# Mutating a minibinder against a KEOPS complex subunit

The binder covers an exposed β-strand and the neighbouring helix of a KEOPS complex subunit from Candidatus Bathyarchaeota. Its first strand pairs with the target's strand through backbone hydrogen bonds, while its first helix lies against the target's helix.

Target sequence: MKVEGKIEVKFRDGRVAEAVVRAVSPDNKPAPEGVTVETWRSRRKLLGLIKCSRGVETFLSTLDDLLSSVQTAERALEMLKGEARKG

Starting binder, 92 residues: SITTYRIDLRADLSPERMRELGQRAAEILAEILRRQAGGATVNIVARDAGEPAPDPIADPNTLRIVIPRDLAPRRVVDAQEAHPGFRFVPPQ

Backbone model:
């Protein structure tokens, strides 16, 4: 049983996109057995590819983890930018 | 900030299981967008297998989920057939 998801996340700022891709990179967050996760940047987009041979639940958990990590990284970067601008 | 999420799903699953996958993915995205300030519009597009991908969405806050037409909720399919440009917006 194979499930595949192609993910695009578009940002307003390519520097944010690059920072988020680095933060969620598979080198920093190894995938479970039976799952491959690839992420990369193209202009202002994070692109992702999840391939899962472990079934639907494992795929969905991986998708949730990836998107949650993207959101967390983006929020952290926005908070840092907000701090610098207020100072 | 993030302006658009897009997820294209492909799986060798029965129609019932493919529908569940699409619905579960939509719920994940909806929760993520809810946690972003302001929320976002979710666009569910029903397609037959092998149909060309829909045109890119210009609205930066619209989320698009693509599911096989025979697995889409009846009201989405009906509205899409009556109005080919229709985009379903789930309640918030």
């Amino acid at each position: 049983m194979k499930v595949e998801g192609k993910i695009e996340v578009k940002f307003r700022d390519g520097r944010v996109a690059e920072a988020v891709v680095r933060a969620v990179s598979p080198d920093n967050k190894p995938a479970p057995e039976g799952v491959t996760v690839e992420t990369w940047r193209s202009r202002r987009k994070l692109l992702g590819l999840i391939k899962c041979s472990r079934g639907v639940e494992t795929f969905l958990s991986t998708l949730d983890d990836l998107l949650s990590s993207v959101q967390t990284a983006e929020r952290a970067l926005e908070m840092l930018k907000g701090e610098a601008r207020k100072g | 900030s993030i302006t658009t999420y897009r997820i294209d799903l492909r799986a060798d699953l029965s129609p019932e299981r493919m529908r569940e996958l699409g619905q579960r993915a939509a719920e994940i995205l909806a929760e993520i967008l809810r946690r972003q300030a302001g929320g976002a519009t979710v666009n569910i597009v029903a397609r037959d297998a092998g149909e060309p991908a829909p045109d890119p969405i210009a609205d930066p806050n619209t989320l698009r989920i693509v599911i096989p037409r025979d697995l889409a909720p009846r009201r989405v399919v009906d509205a899409q057939e009556a109005h080919p440009g229709f985009r379903f917006v789930p309640p918030q």

All structures here, and all verdicts on binding, are computed rather than measured. Each variant is made from and compared with the template, the best design so far. Mutations always refer to the binder.

## S1L and R35D

What follows from leucine at the N-terminus and aspartate in the first helix?

Result: Predicted binding is about the same, and the template stays. Binder L1 keeps the backbone hydrogen bond to target R12 and adds contacts with V16, E78 and K81. Binder D35 gives up arginine's hydrogen bonds to target S68 and R75. The gain and loss may offset each other.

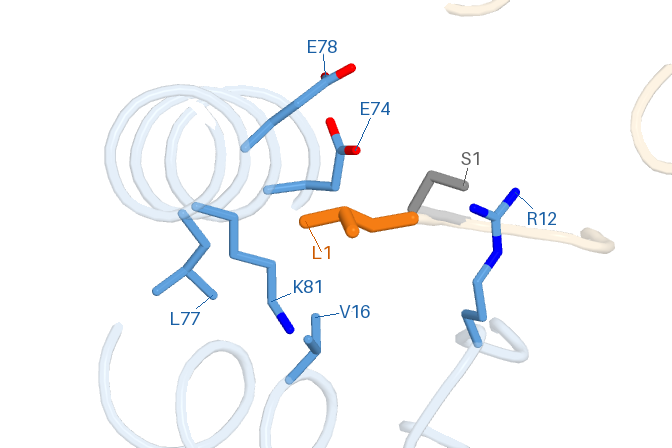
S1L, with the old side chain gray, the new one orange, and target R12, V16, E74, L77, E78 and K81 blue. These views use one predicted model apiece and draw its polar contacts as dashes; the text counts only contacts that most of the models share.

## G38P and P68T

How does the binder fare with a proline added to a loop and another replaced in the third strand?

Result: It is predicted to bind more tightly and becomes the template. Neither position holds a steady contact with the target, before or after. Elsewhere, binder Y5, L33 and Q36 gain contacts with target Q71, while binder L13 leaves target V56 and some backbone hydrogen bonds lapse. The effect is presumably indirect and cannot be assigned to either mutation.

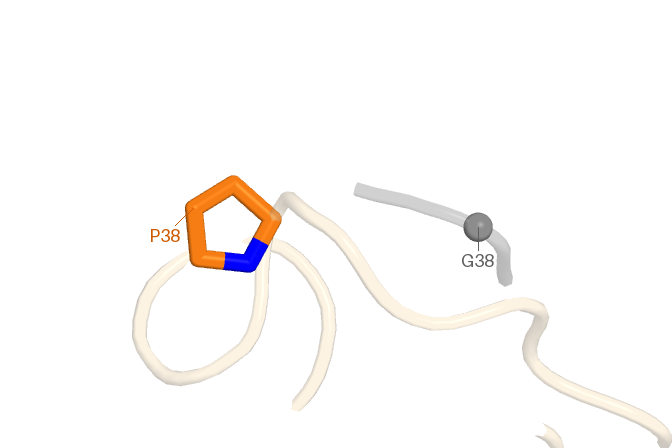
G38P, with the old binder laid onto the new pose and no target residue near enough to draw.

## F88P

What happens when a loop phenylalanine near the C-terminus becomes proline?

Result: The modelled interface improves, and F88P is carried forward. Binder F88 rests against target K6, W40, L47 and L49, whereas P88 has no lasting contact. The lost contacts do not explain the gain, though proline may restrict the tail in a useful way.

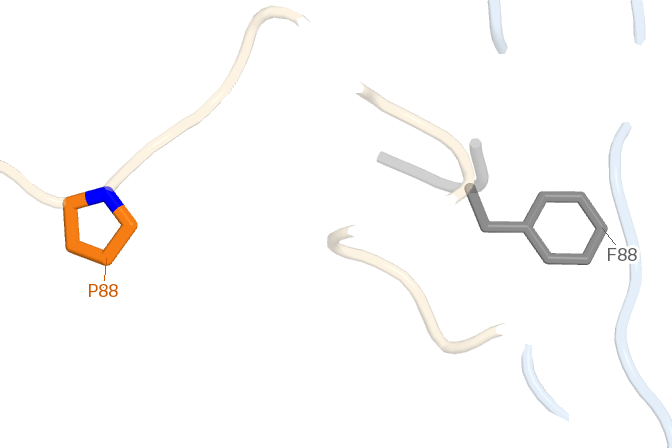
F88P, with the old binder laid onto the new pose and no target residue within drawing range.

## I28N

What does a polar amide do in place of this isoleucine in the first helix?

Result: The variant is predicted to bind more weakly and is set aside. Binder I28 lies against target L60 and D64, but N28 only grazes D64. Asparagine is probably a poor substitute for a branched hydrocarbon beside the target's leucine. The binder's N-terminus also loses contacts.

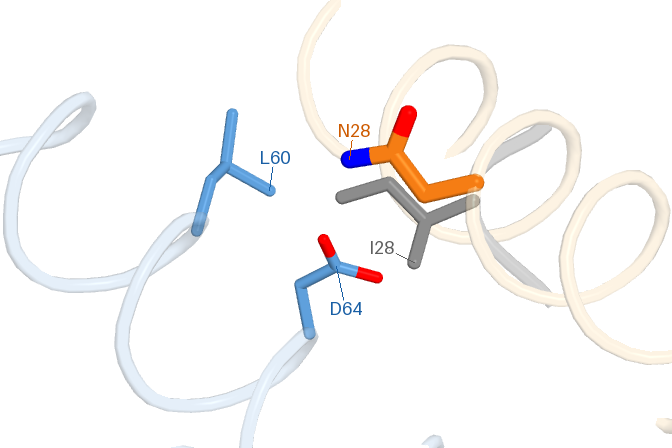
I28N beside target L60 and D64.

## L33Y and D78L

How do tyrosine in the first helix and leucine in the fourth strand affect the design?

Result: It is expected to be a stronger binder, and both mutations join the template. Binder L33 touches target Q71, yet neither Y33 nor either residue at position 78 steadily meets the target. Binder T3 gains contact with target F11 and a hydrogen bond to E74, as binder S1 and I2 lose contacts. This rearrangement may contribute, but the mutations' separate roles are unknown.

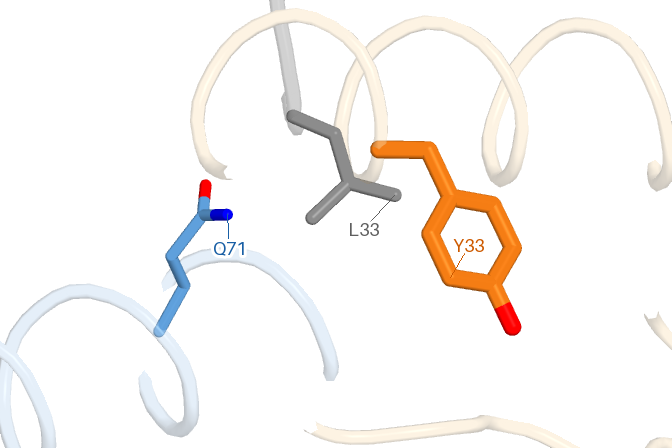
L33Y, shown with target Q71.

## I2Q and A25E

What comes of glutamine near the N-terminus together with glutamate in the first helix?

Result: The variant is less likely to bind, by the model, and is not kept. Binder position 2 only brushes target K10 with either side chain. Binder A25 lightly touches target L60 and L63, whereas E25 presses on L63 and brings its negative charge near target D64. Repulsion is a plausible cause, although I2Q may share responsibility.

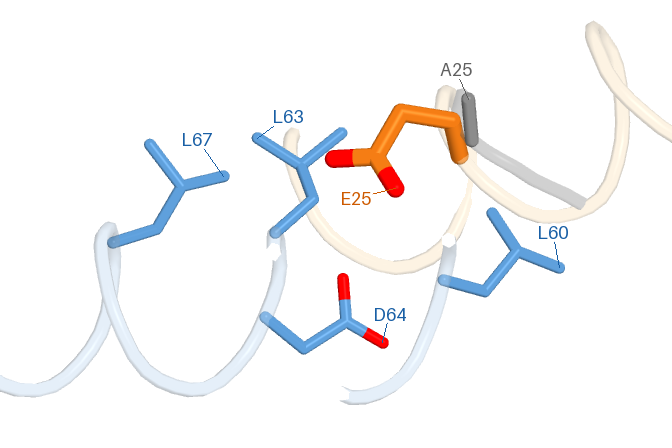
A25E among target L60, L63, D64 and L67.

## D8N and L29F

What is the effect of asparagine in the pairing strand and phenylalanine in the first helix?

Result: The modelled interface deteriorates, so the template stands. Binder N8 preserves the backbone hydrogen bond with target K6. Binder F29 makes fuller contact with target L67 than leucine does, while binder P91 loses target R75. The ring may be awkward to accommodate, but the contacts offer no clear explanation.

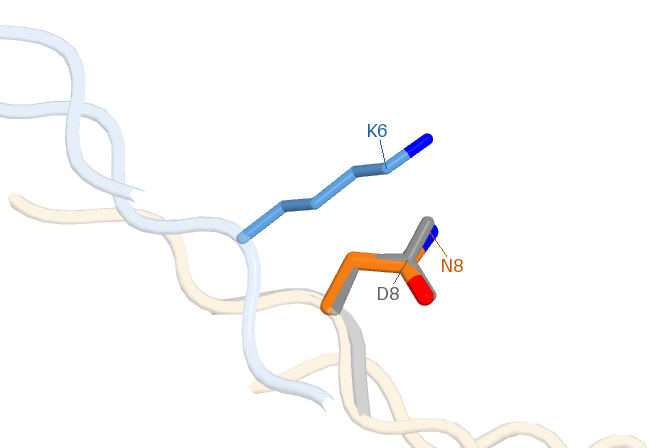
D8N next to target K6.

## L9R and R17K

How does the design respond to arginine in the pairing strand and lysine in the first helix?

Result: It is predicted to bind far worse and is dropped. In the template, binder L9 sits against target F59, and binder R17 skims target M1 and V56. The variant cannot be placed reliably on the target, so its contacts are unknown. Putting a charge against an aromatic ring in a nonpolar patch seems a likelier cause than the conservative R17K.

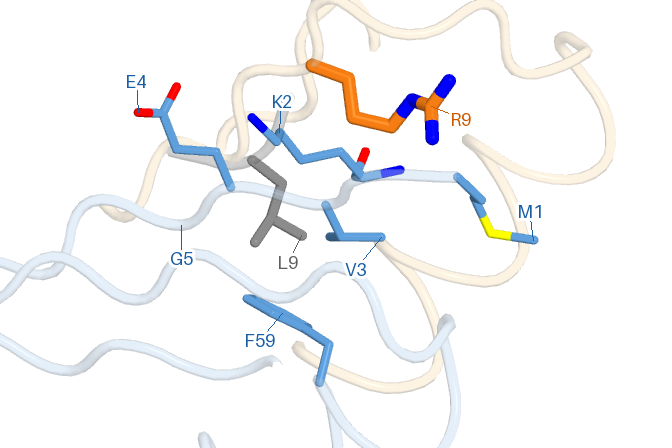
L9R, with the variant laid onto the earlier design's pose, near target M1, K2, V3, E4, G5 and F59.

## I28Y

What happens when this helix position carries tyrosine?

Result: The variant is expected to be a much weaker binder, and isoleucine stays. Binder Y28 hydrogen-bonds to target D64 but lacks isoleucine's close contact with L60. Binder R35 and P91 also lose their packing against target Q71 and R75, respectively. As with asparagine, a polar group appears unable to make up for isoleucine's fit.

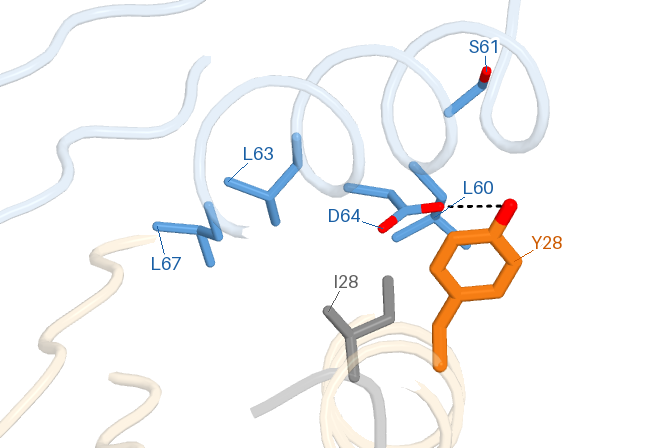
I28Y with target L60, S61, L63, D64 and L67.

## Y5V

What does exchanging tyrosine for valine in the pairing strand do?

Result: The binder is predicted to bind more weakly, and the mutation is left behind. Binder Y5 spans target V9 on the strand and L67 on the helix, while V5 reaches only V9. The pose shifts and the N-terminal contacts rearrange, suggesting that the larger side chain helps seat the binder across both elements.

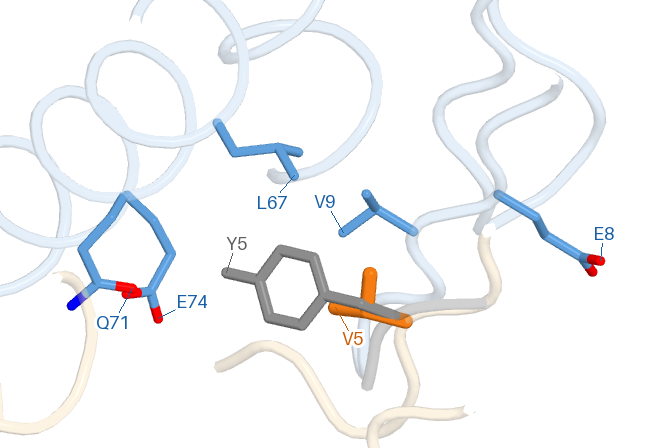
Y5V with target E8, V9, L67, Q71 and E74.

## R6Y and I7N

How do tyrosine and asparagine fare side by side in the pairing strand?

Result: Predicted binding holds about level, and the template is unchanged. Binder Y6 retains the backbone hydrogen bond to target E8 and also leans against that residue. Binder I7 fits against target I7 and L63, which N7 touches only lightly. Either the new contact compensates or this loss of packing costs little.

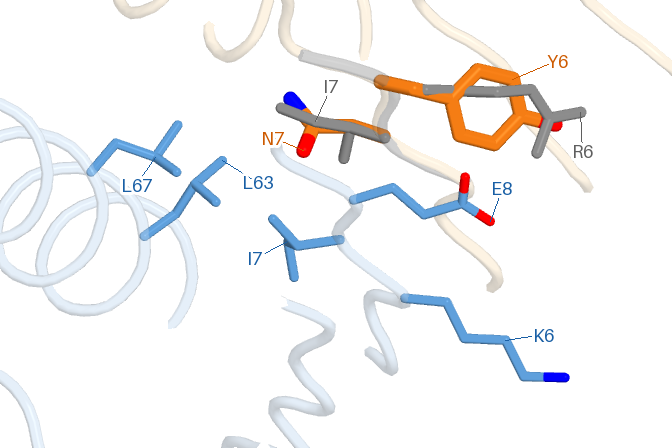
I7N and R6Y with target K6, I7, E8, L63 and L67.

## I7Y and L9T

What follows when two aliphatic residues of that strand become tyrosine and threonine?

Result: The modelled interface deteriorates sharply, and neither mutation is kept. Binder Y7 still meets target I7 and L63, and binder T9 still meets target F59, so the contact partners alone do not explain it. Tyrosine may be too bulky, or threonine too small and polar. Binder E20 also approaches the like-charged target E57.

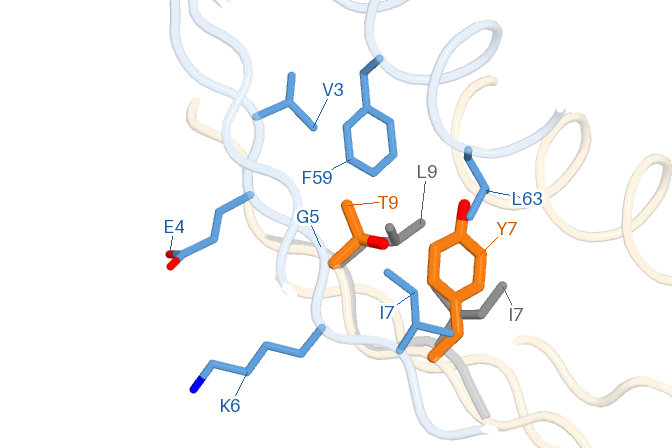
I7Y and L9T with target V3, E4, G5, K6, I7, F59 and L63.

## Q36R and P60R

What do arginines do in the first helix and a later loop?

Result: The variant is about as likely to bind, by the model, and is not adopted. Binder Q36 grazes target Q71 and R75. R36 forms salt bridges with target E74 and E78 but also nears the positive target R12, which may cancel the benefit. Binder position 60 has no steady contact in either form.

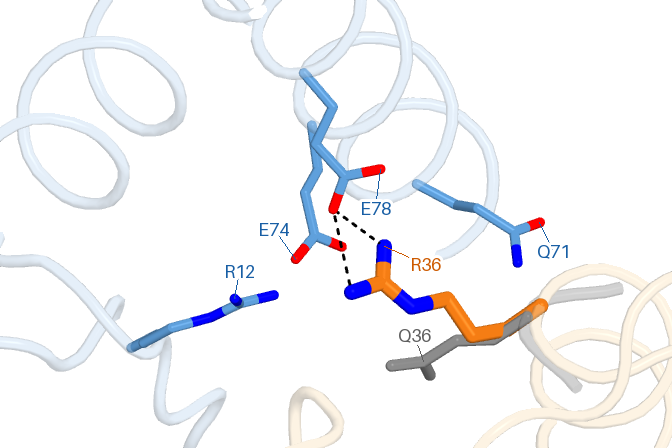
Q36R with target R12, Q71, E74 and E78.

## A25L

How does leucine compare with alanine at this helix position?

Result: The two are predicted to bind similarly, so alanine remains. Binder L25 turns a light touch on target L60 into firm contact. However, binder I28 loses target L60 and D64, and binder I7 loses target L63. The added bulk seems mainly to redistribute the packing.

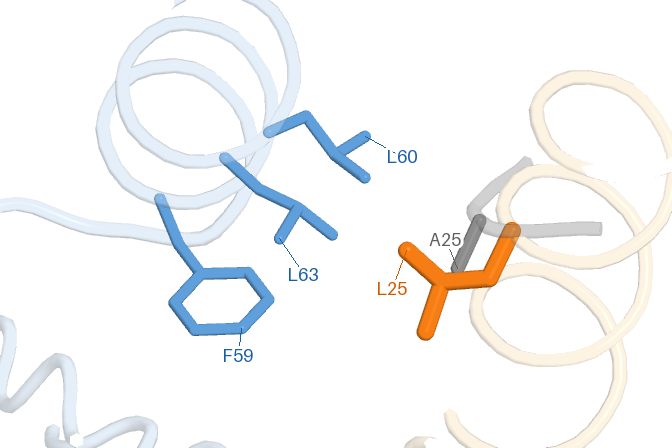
A25L near target F59, L60 and L63.

## D8Q

What happens when glutamine removes this charge from the pairing strand?

Result: The modelled interface is about as good, and the template stays. Binder Q8 makes the same backbone hydrogen bond to target K6 as D8, an interaction that needs no particular side chain.

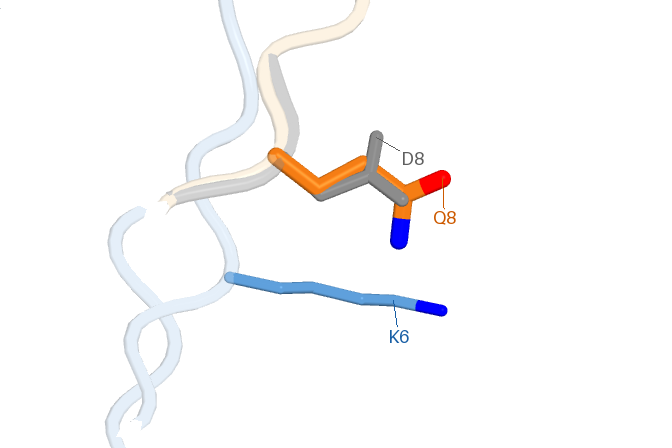
D8Q beside target K6.

## D8E and D48Q

What is the effect of a longer acid in the pairing strand and glutamine in the second strand?

Result: Expected binding is essentially unchanged, and neither mutation is retained. Binder E8 keeps the backbone bond to target K6, and binder position 48 has no steady contact before or after. The tolerance at position 8 suggests, without proving, that L29F is the costly partner of D8N.

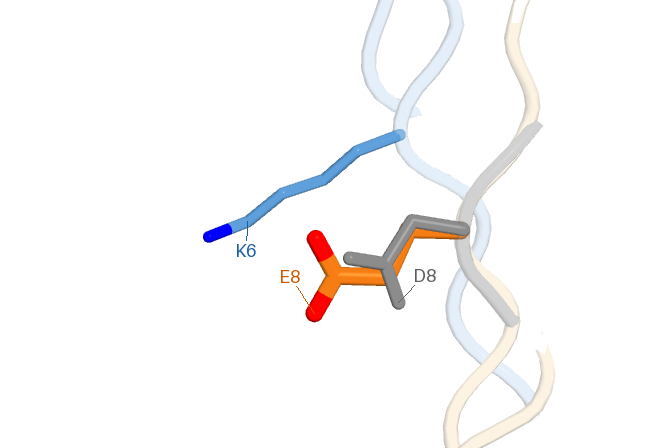
D8E alongside target K6.

## The resulting design

The best design of the series carries G38P, P68T, F88P, L33Y and D78L. It is predicted to bind far better than the start, with a confidently modelled interface.

Final sequence: SITTYRIDLRADLSPERMRELGQRAAEILAEIYRRQAPGATVNIVARDAGEPAPDPIADPNTLRIVITRDLAPRRVVLAQEAHPGFRPVPPQ

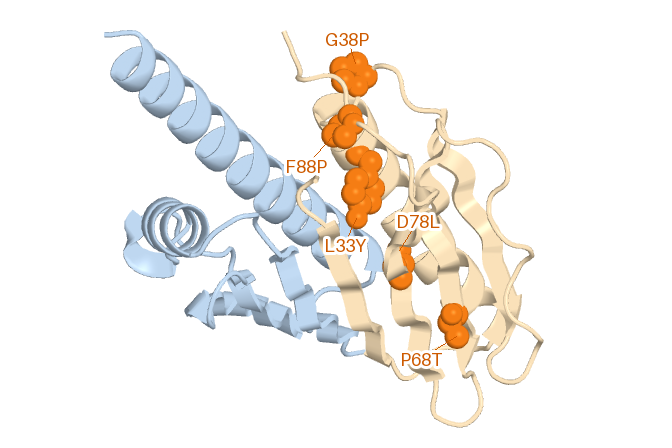
The whole final complex, with the target pale blue, the binder pale orange, and side chains that differ from the start as orange spheres.

## What this target wants from a binder

The predictions favor a strand whose backbone, at binder positions 4, 6, 8 and 10, pairs with target K10, E8, K6 and E4. Position 8 accepts aspartate, glutamine or glutamate. The intervening side chains cover nonpolar surface: a large aromatic at binder position 5 bridges target V9 and L67, and leucine at 9 meets target F59. Binder position 7 keeps isoleucine against target I7 and L63, although asparagine is tolerated alongside R6Y.

On the binder's helix, the predictions favor isoleucine at 28 and alanine or leucine at 25. Binder L21 and I32 extend the nonpolar contact along the target helix, and binder R24 forms a salt bridge with target E57. Positions outside the interface deserve attention too, since none of the retained substitutions makes a steady target contact.

The predictions disfavor asparagine or tyrosine at binder position 28 and valine at 5. With less certainty, because the mutations come in pairs, they also argue against arginine or threonine at 9, aromatic bulk at 7 or 29, and a negative charge at 25 beside target D64.